Client: This site asks two things of a binder at once. It shows exposed tryptophans, a phenylalanine and prolines that want greasy cover, but threaded among them are charged side chains, hydroxyls and open backbone that want polar partners. The target is a Nudix hydrolase domain-containing protein, possibly only one domain of it.
Target sequence: MTHNSVMNSRNSVCVIVHDKSTDTIAAVHYAARNWSPHPAWTVPGGKAEPGEALDEAAARELKEETGLLVDPADLELVHVIHVEQGWDQAGQFVLFVFATDKWTGELTNTEPDKHLAARWVPAGHLPEPAFPTAAQALTAYRAGGPAFSRYGWVPTAA
The binder is an 82-residue helical miniprotein, and this starting version is the first incumbent.
Starting binder: SVEEDIEEIMALMLAAPSDVTREEIERGLRVLFEEDHRAREIFRRAIREARAAGLSDEEIGRILHEVFPDLLIQLLEREFNN

Predicted complex (target, then binder):
């Protein structure tokens, strides 16, 4: 067989860890690229690896970025966003939004070469500027409405 | 050309007050033009529309200081999720 396995996953995950006693969520301030003077706030997350269950990917990304530990079984899928961001074939992906109010450990900036900060922020909105899909994910989580939305898709002409 | 567009955008952005440097603007624009195939036309259209509306160079620069971070943040988000 000469076929190479394609490892590029179009599935992304994020996780809203919600401390309901203070009404705050775990957030990170992403600044991984020296070409941008504009770091942005988001929730922990990233690409699911080939062969990785989505809930396990969410728990892994949370730990890698913040040190917070969650049992994947405590993650609830609360929303899904179909994203279009204009990259060639990689510009479309699906963002699976998980949430939990159960975790252990202390929120820590575990990736200081990529993030300026990791901290608890008010659950009503991310600090600005924020990743648009993370802001949309948080809004959907708080609203409790439809389970699916789109981001970045060009409206169809009438 | 790409170089002429970058120079025009930088000149307009530097005509307005800013918290980013010339070097940061140039570096960001080059990355955007390389990595986001829509970016060049987005800037060109913003300039065309602002000039058609009669805006001064400083007023156009202020608009571009909103376009620039929006595009960079989108590019960061795409990188974060891919």
């Amino acid at each position: 067989m000469t076929h190479n396995s394609v490892m590029n996953s179009r599935n992304s995950v994020c996780v809203i860890v919600h401390d309901k006693s203070t009404d705050t969520i775990a957030a990170v301030h992403y600044a991984a690229r020296n070409w941008s003077p504009h770091p942005a706030w988001t929730v922990p997350g990233g690409k699911a690896e080939p062969g990785e269950a989505l809930d396990e990917a969410a728990a892994r990304e949370l730990k890698e970025e913040t040190g917070l530990l969650v049992d994947p079984a405590d993650l609830e899928l609360v929303h899904v966003i179909h994203v279009e961001q204009g990259w060639d074939q990689a510009g479309q992906f699906v963002l699976f939004v998980f949430a939990t109010d159960k975790w252990t450990g202390e929120l820590t900036n575990t990736e200081p070469d990529k993030h300026l900060a990791a901290r608890w922020v008010p659950a009503g909105h991310l600090p600005e500027p924020a990743f648009p899909t993370a802001a949309q994910a948080l809004t959907a989580y708080r609203a409790g409405g439809p389970a699916f939305s789109r981001y970045g898709w060009v409206p169809t002409a009438a | 050309s790409v170089e002429e567009d970058i120079e025009e955008i930088m000149a307009l952005m530097l005509a307005a007050p800013s918290d980013v440097t010339r070097e940061e603007i140039e570096r960001g624009l080059r990355v955007l033009f390389e990595e986001d195939h829509r970016a060049r036309e987005i800037f060109r259209r913003a300039i065309r529309e602002a000039r058609a509306a009669g805006l001064s160079d400083e007023e156009i620069g202020r608009i571009l200081h909103e376009v620039f971070p929006d595009l960079l943040i989108q590019l960061l988000e795409r990188e974060f999720n891919n």

Consultant: One caution first: the structures and binding outcomes discussed here all come from computer prediction, not from experiment. Whether any of these designs really binds is unknown.

Client: Start with trial 1, Arg78Tyr, on the binder's helix 4.

Consultant: That substitution is predicted to be damaging, so the incumbent stays. Binder Arg78 lies against the target's Gln85 and Trp87. Tyr78 leaves both and rests on Ala90 and Gly91 instead. The likely cost is the lost cover over Trp87, a large aromatic surface.

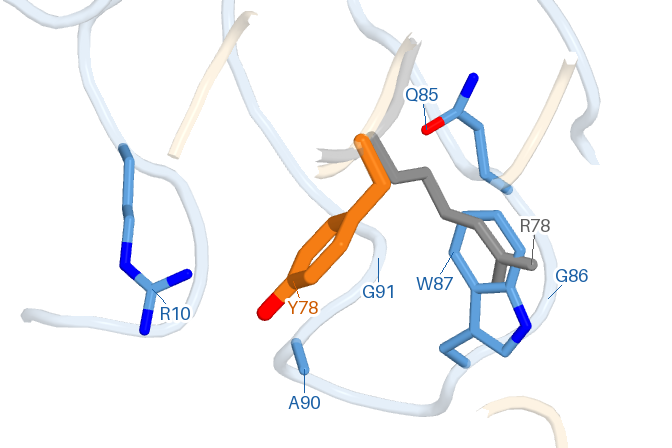
Close-up of Arg78Tyr, old side chain gray and new one orange, with target residues Arg10, Gln85, Gly86, Trp87, Ala90 and Gly91 in blue. The close-ups each come from a single predicted structure, whose polar contacts are dashed; some don't hold up in repeat predictions, and the text doesn't count them.

Client: Trial 2 is Leu75Phe, also on helix 4.

Consultant: Damaging again, by prediction, and not carried forward. Leu75 touches two target tryptophans, Trp35 and Trp87; Phe75 keeps only Trp35. Elsewhere, binder Arg27 loses its hydrogen bond to the backbone of target Asn34. The bulkier ring probably fits less well between the tryptophans than leucine does.

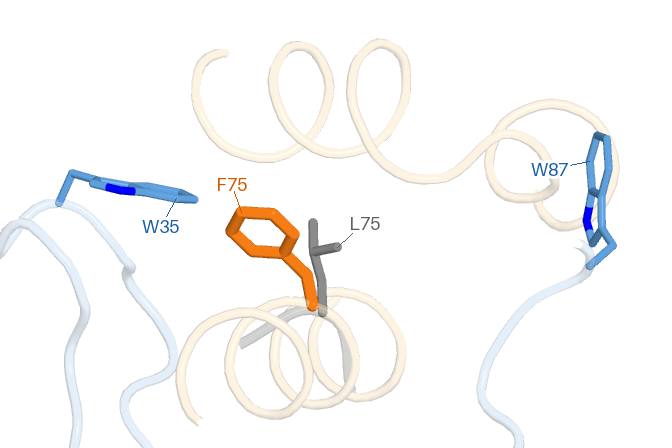
Close-up of Leu75Phe with target residues Trp35 and Trp87.

Client: Trial 3 combines four: Glu35His on helix 2, Arg78Tyr and Glu79Ser on helix 4, and Asn82Gln in the tail.

Consultant: Together they are predicted to be damaging, and the incumbent holds. The model settles on no trustworthy bound arrangement, so only the old contacts can be read. Glu79 pairs its charge with target Arg33 and hydrogen-bonds to Tyr30, while Glu35 and Asn82 make only light contact. Serine cannot replace that charge, which may matter, but the blame cannot be divided among the four.

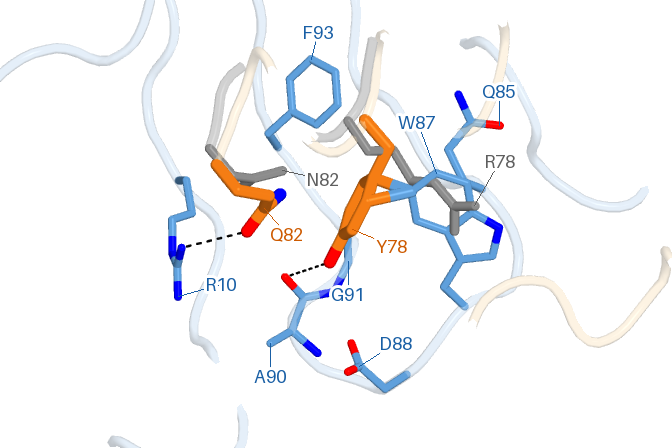
Close-up of Arg78Tyr and Asn82Gln with target residues Arg10, Gln85, Trp87, Asp88, Ala90, Gly91 and Phe93.

Client: Trial 4 is another set: Val20Gln in a loop, with Leu72Ile, Ile73Tyr and Arg78Ser on helix 4.

Consultant: This set is predicted to be strongly damaging and is dropped. Again there is no reliable pose for the variant. In the incumbent, Val20 covers target Pro37, Leu72 touches Trp35 and Ser36, and Ile73 fills a space bounded by His38, Ala40, Pro129 and Phe131. A larger, polar-tipped tyrosine may not fit that space, though the trial cannot single it out.

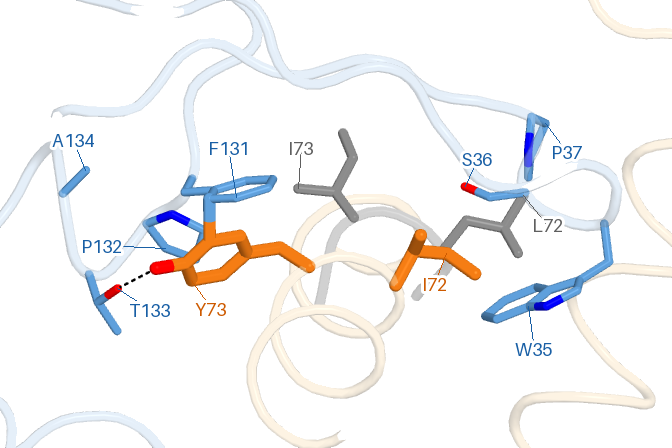
Close-up of Leu72Ile and Ile73Tyr with target residues Trp35, Ser36, Pro37, Phe131, Pro132, Thr133 and Ala134.

Client: Trial 5 changes one residue, Val31Ala, on helix 2.

Consultant: The predicted effect is strongly damaging, a large loss for so small a cut. Val31 has a single target contact, Trp35, and the variant yields no dependable pose. Alanine offers less greasy surface to the tryptophan, which is the probable reason. Val31 stays.

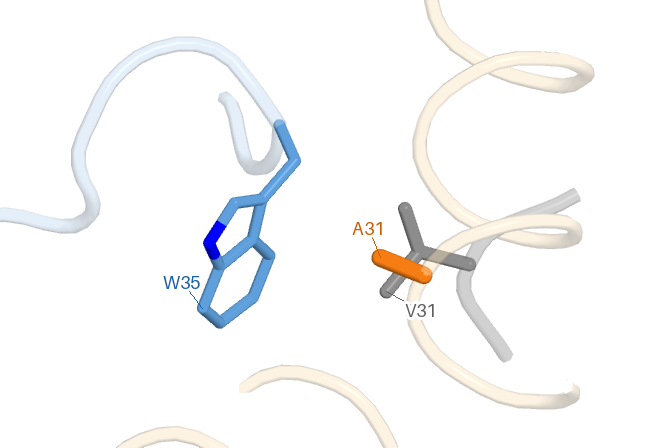
Close-up of Val31Ala with target residue Trp35.

Client: Trial 6 is Phe80Met, near the end of helix 4.

Consultant: On this incumbent, it is predicted to be damaging. Phe80 reaches a broad patch of the target: Tyr30, Thr42, Gly45, Glu65 and Phe131. Where Met80 would sit is not predicted with confidence. Losing an aromatic ring from a patch containing Tyr30 and Phe131 may explain the drop, and Phe80 is kept.

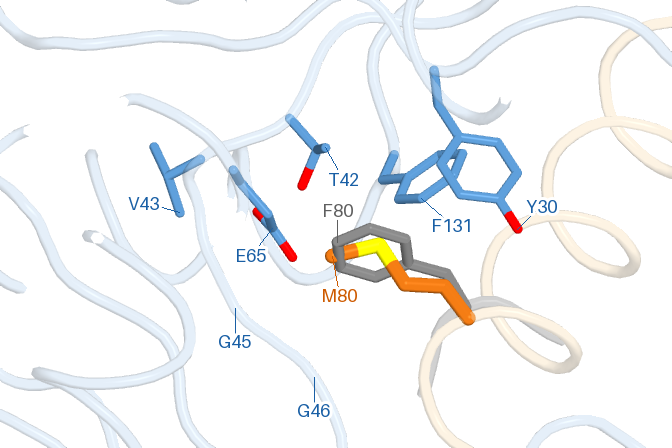
Close-up of Phe80Met with target residues Tyr30, Thr42, Val43, Gly45, Gly46, Glu65 and Phe131.

Client: Trial 7 takes four helix 4 positions together: Leu76Ser, Arg78Met, Glu79Gln and Phe80Leu.

Consultant: Strongly damaging, according to the prediction, and discarded. Leu76 is a central greasy contact, touching target Tyr30, Arg33, Trp35, Ser36 and Phe131. Serine is small and polar, a poor substitute there, and glutamine lacks the charge that Glu79 offers Arg33. Either could contribute; the model gives no firm pose and the trial separates nothing.

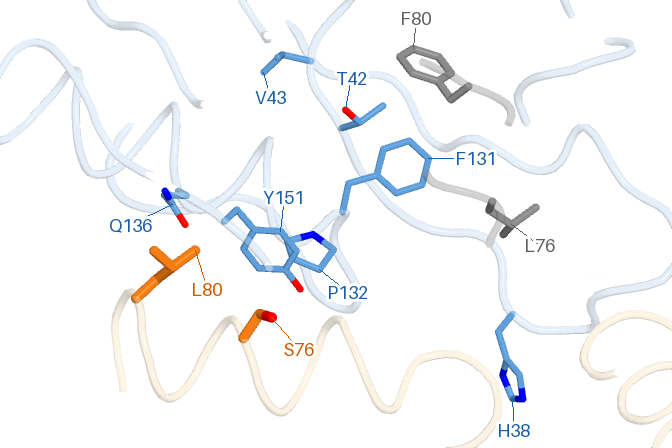
Close-up of Leu76Ser and Phe80Leu, the variant laid onto the earlier design's pose, with target residues His38, Thr42, Val43, Phe131, Pro132, Gln136 and Tyr151.

Client: Trial 8 tests Asn82Gln by itself.

Consultant: It is predicted to be damaging, so Asn82 remains. The contacts are faint either way: Asn82 grazes target Lys47, Ala90 and Phe93, and Gln82 grazes Arg10 and Lys47. They do not really explain the result.

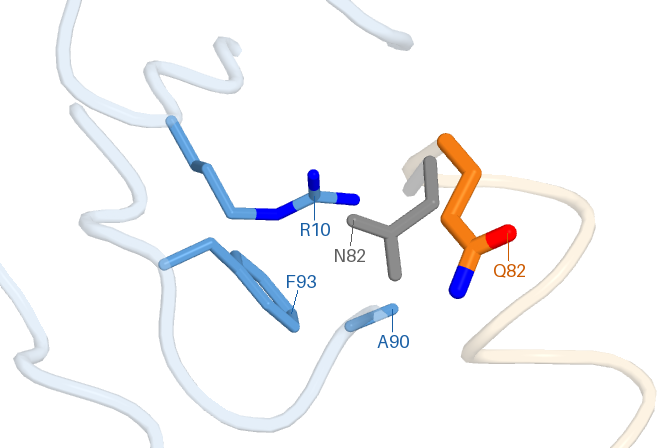
Close-up of Asn82Gln with target residues Arg10, Ala90 and Phe93.

Client: Trial 9 groups Glu24Gln on helix 2, Asp36Asn in a loop, and Phe80Met and Asn81Tyr on helix 4.

Consultant: This combination is predicted to be advantageous, and all four substitutions enter the new incumbent. Gln24 still covers target Pro37. Asn36 now touches Gly86 and Trp87, where Asp36 had no steady contact. Met80 keeps Phe80's contacts except Glu65. Tyr81 keeps the backbone hydrogen bond to Ser12 and its contact with Phe93, and adds Gly45, Gly46 and Leu95. That wider aromatic cover probably helps, but no single change earns the credit. Phe80Met was damaging alone, so its effect seems to depend on its neighbors.

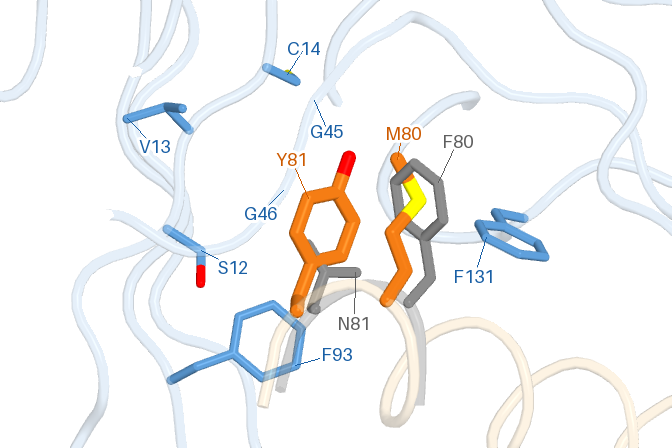
Close-up of Phe80Met and Asn81Tyr with target residues Ser12, Val13, Cys14, Gly45, Gly46, Phe93 and Phe131.

Client: On that new incumbent, trial 10 is Phe68Val, at the start of helix 4.

Consultant: The prediction calls it damaging, and Phe68 stays. Phe68 lies on target His38; the smaller Val68 has no steady target contact, and binder Ile73 loses His38 too. Valine is probably too short to cover the histidine.

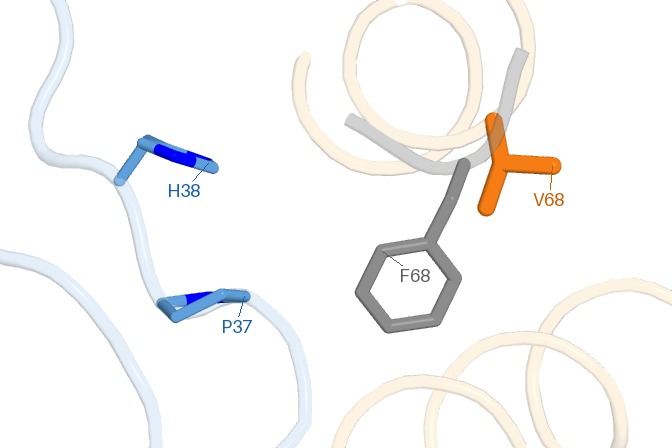
Close-up of Phe68Val with target residues Pro37 and His38.

Client: Trial 11, Leu76Ile, only moves a branch of the side chain.

Consultant: Even so, it is predicted to be damaging. Ile76 keeps target Tyr30, Arg33, Trp35 and Phe131 but gives up Ser36, and nearby Glu79 loses its hydrogen bond to Tyr30. The two side chains are equally greasy, so shape is the likelier cause. Leu76 is retained.

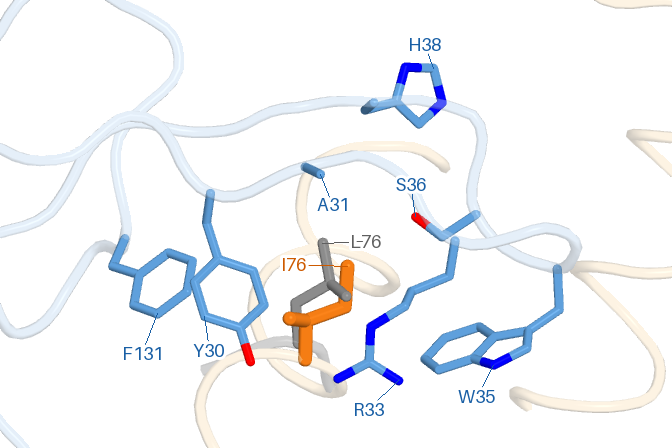
Close-up of Leu76Ile with target residues Tyr30, Ala31, Arg33, Trp35, Ser36, His38 and Phe131.

Client: Trial 12 is Glu77Pro, in the middle of the helix 4 contact surface.

Consultant: Strongly damaging, the prediction says. Glu77 hydrogen-bonds to target Gln85 and Thr133, including Thr133's backbone, and also touches Phe131 and Pro132. Proline can make none of those side-chain hydrogen bonds and tends to disrupt helices, which probably accounts for the size of the loss. No reliable pose emerges, and Glu77 stays.

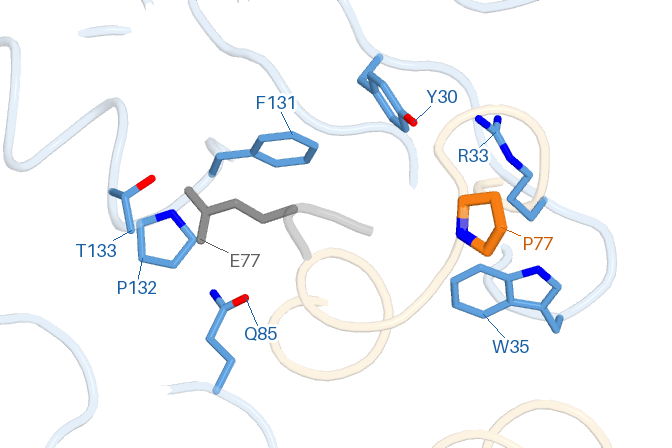
Close-up of Glu77Pro, the variant laid onto the earlier design's pose, with target residues Tyr30, Arg33, Trp35, Gln85, Phe131, Pro132 and Thr133.

Client: Trial 13 puts a greasy residue at the same place, Glu77Leu.

Consultant: This one is predicted to be tolerated, about level with the incumbent, which is kept. Leu77 forfeits the hydrogen bonds but still touches target Phe131 and Thr133 and gains Phe93. Greasy contact with the phenylalanines may offset the lost polar bonds.

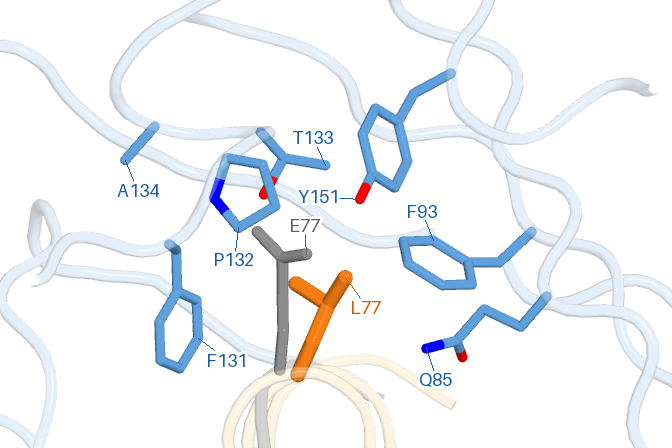
Close-up of Glu77Leu with target residues Gln85, Phe93, Phe131, Pro132, Thr133, Ala134 and Tyr151.

Client: Trial 14 stays at that position with Glu77Tyr.

Consultant: Here the substitution is predicted to be damaging. Tyr77 touches more of the target than Glu77, adding Phe93 and Tyr151, and still hydrogen-bonds to Gln85. It loses the bonds to Thr133, yet Leu77 loses those as well without a penalty. The contacts therefore leave the result unexplained; the ring's bulk is one possibility. Glu77 stays.

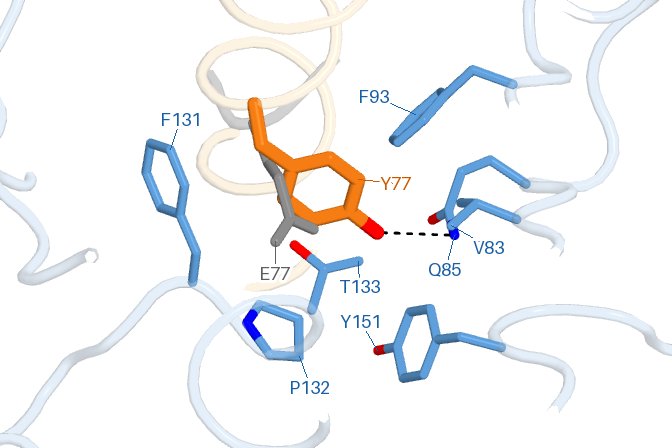
Close-up of Glu77Tyr with target residues Val83, Gln85, Phe93, Phe131, Pro132, Thr133 and Tyr151.

Client: Trial 15 returns to Arg78Tyr, now on the trial 9 incumbent.

Consultant: In this setting it is predicted to be tolerated, neither gain nor loss, and Arg78 is kept. Arg78 now only grazes target Gln85 and Gly91. Tyr78 covers Trp87 and Gly91 and hydrogen-bonds to the backbone of Asp88, though Glu79 loses its bond to Tyr30. In trial 1 Tyr78 missed Trp87; reaching it here may be why the penalty disappears.

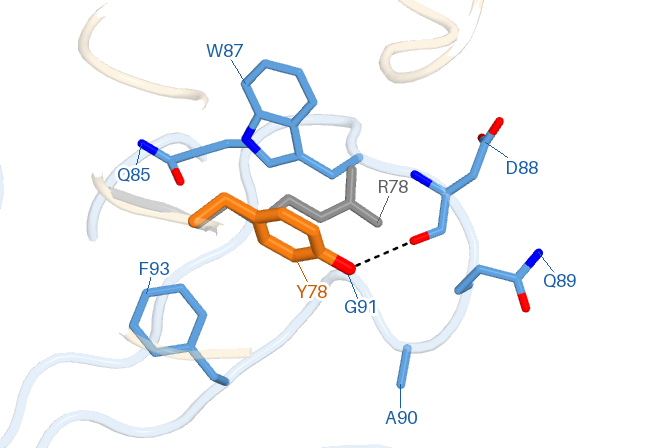
Close-up of Arg78Tyr with target residues Gln85, Trp87, Asp88, Gln89, Ala90, Gly91 and Phe93.

Client: Trial 16 is Pro69Gln, early in helix 4.

Consultant: It is predicted to be advantageous, and Gln69 joins the incumbent. Pro69 only rests against target His38. Gln69 keeps that contact, adds a hydrogen bond to His38 and touches Pro129. A polar side chain probably suits the histidine better than proline, which has no polar group to offer.

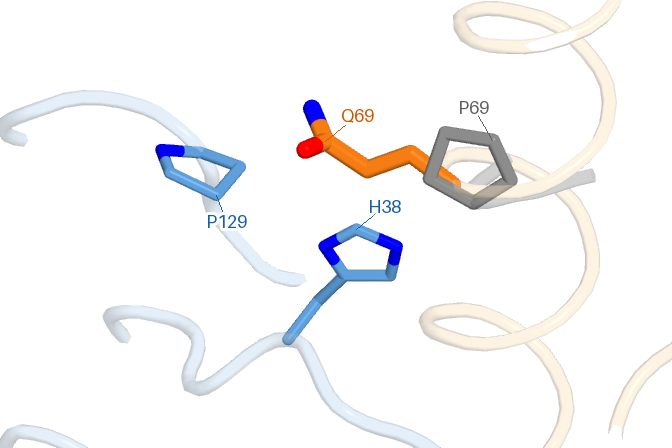
Close-up of Pro69Gln with target residues His38 and Pro129.

Client: Trial 17, Leu72Ser, trades a greasy side chain for a small polar one.

Consultant: Also advantageous, by prediction, so Ser72 is carried forward. Leu72 touches target Trp35 and Ser36. Ser72 gives up Trp35 but stays on Ser36, and the binder's own backbone at 72 now hydrogen-bonds to Ser36. The smaller residue may allow that closer polar match.

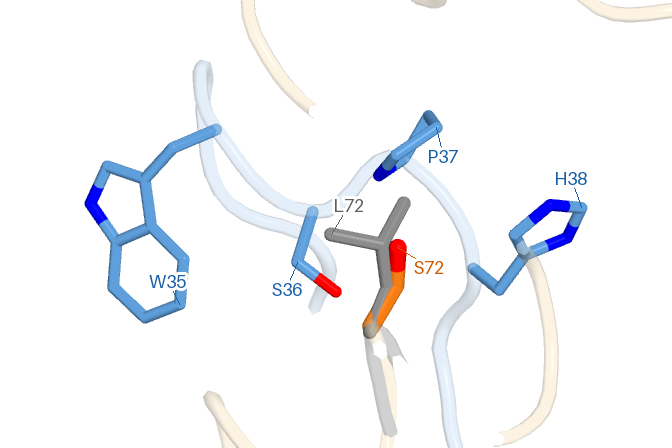
Close-up of Leu72Ser with target residues Trp35, Ser36, Pro37 and His38.

Client: Trial 18 joins Gln24Tyr on helix 2 with Ser72His, Ile73Trp and Leu75Val on helix 4.

Consultant: The set is predicted to be strongly damaging, and the incumbent stands. Three of the changes add bulk: at Gln24 on target Pro37, at Ser72 on Ser36, and at Ile73 among His38, Ala40, Pro129 and Phe131. Leu75Val instead trims cover from Trp35 and Trp87. Overcrowding is plausible, but the pose is unreliable and the causes stay tangled.

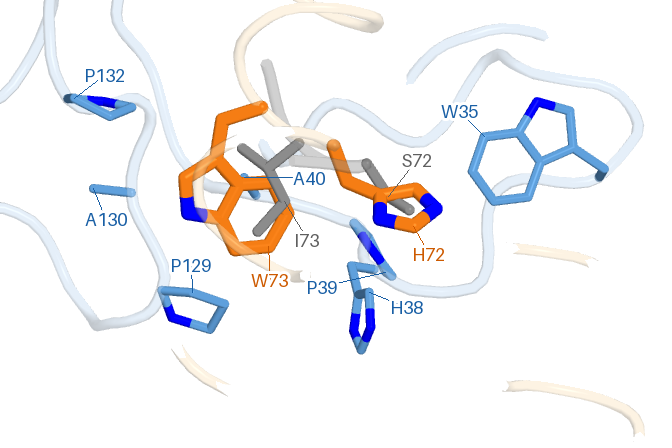
Close-up of Ser72His and Ile73Trp with target residues Trp35, His38, Pro39, Ala40, Pro129, Ala130 and Pro132.

Client: Which design leads overall, then?

Consultant: The incumbent from trial 17, predicted to be far better than the start. It carries Glu24Gln, Asp36Asn, Pro69Gln, Leu72Ser, Phe80Met and Asn81Tyr.
Final binder: SVEEDIEEIMALMLAAPSDVTREQIERGLRVLFEENHRAREIFRRAIREARAAGLSDEEIGRILHEVFQDLSIQLLEREMYN

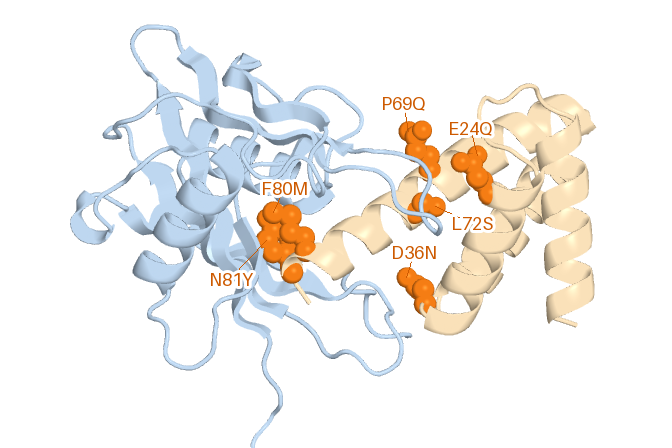
The whole final complex, target pale blue and binder pale orange, with side chains that differ from the start as orange spheres.

Client: What does this target want from a binder?

Consultant: The predictions favor a greasy core with polar contacts around it. Val31, Leu75 and Leu76 cover Trp35, with Leu75 also reaching Trp87; these positions want aliphatic side chains of just that size and shape, since Ala31, Phe75 and Ile76 each cost something alone. Phe68 should stay large enough to cover His38. Ile73 appears to suit its enclosed space, though tyrosine and tryptophan were tried there only within groups.

Polar side chains are favored at the edges. Gln69 suits His38, and a small Ser72 suits Ser36. Glu79 faces Arg33, so keeping its negative charge is sensible, if unproven in isolation. Position 77 accepts glutamate or leucine, but not tyrosine or, above all, proline. Position 78 takes arginine or, in the later background, tyrosine. Asn82 is better left alone, for reasons the contacts do not show.

Tyr81 offers broad cover over Ser12, the glycines at 45 and 46, Phe93 and Leu95, but its benefit, like that of Asn36 and Gln24, was seen only in company. Met80 belongs with that group too, having been damaging by itself. What to avoid, then, is shaving the cover over Trp35, forcing bulk into filled spaces, and assuming that a substitution will behave the same once its neighbors change.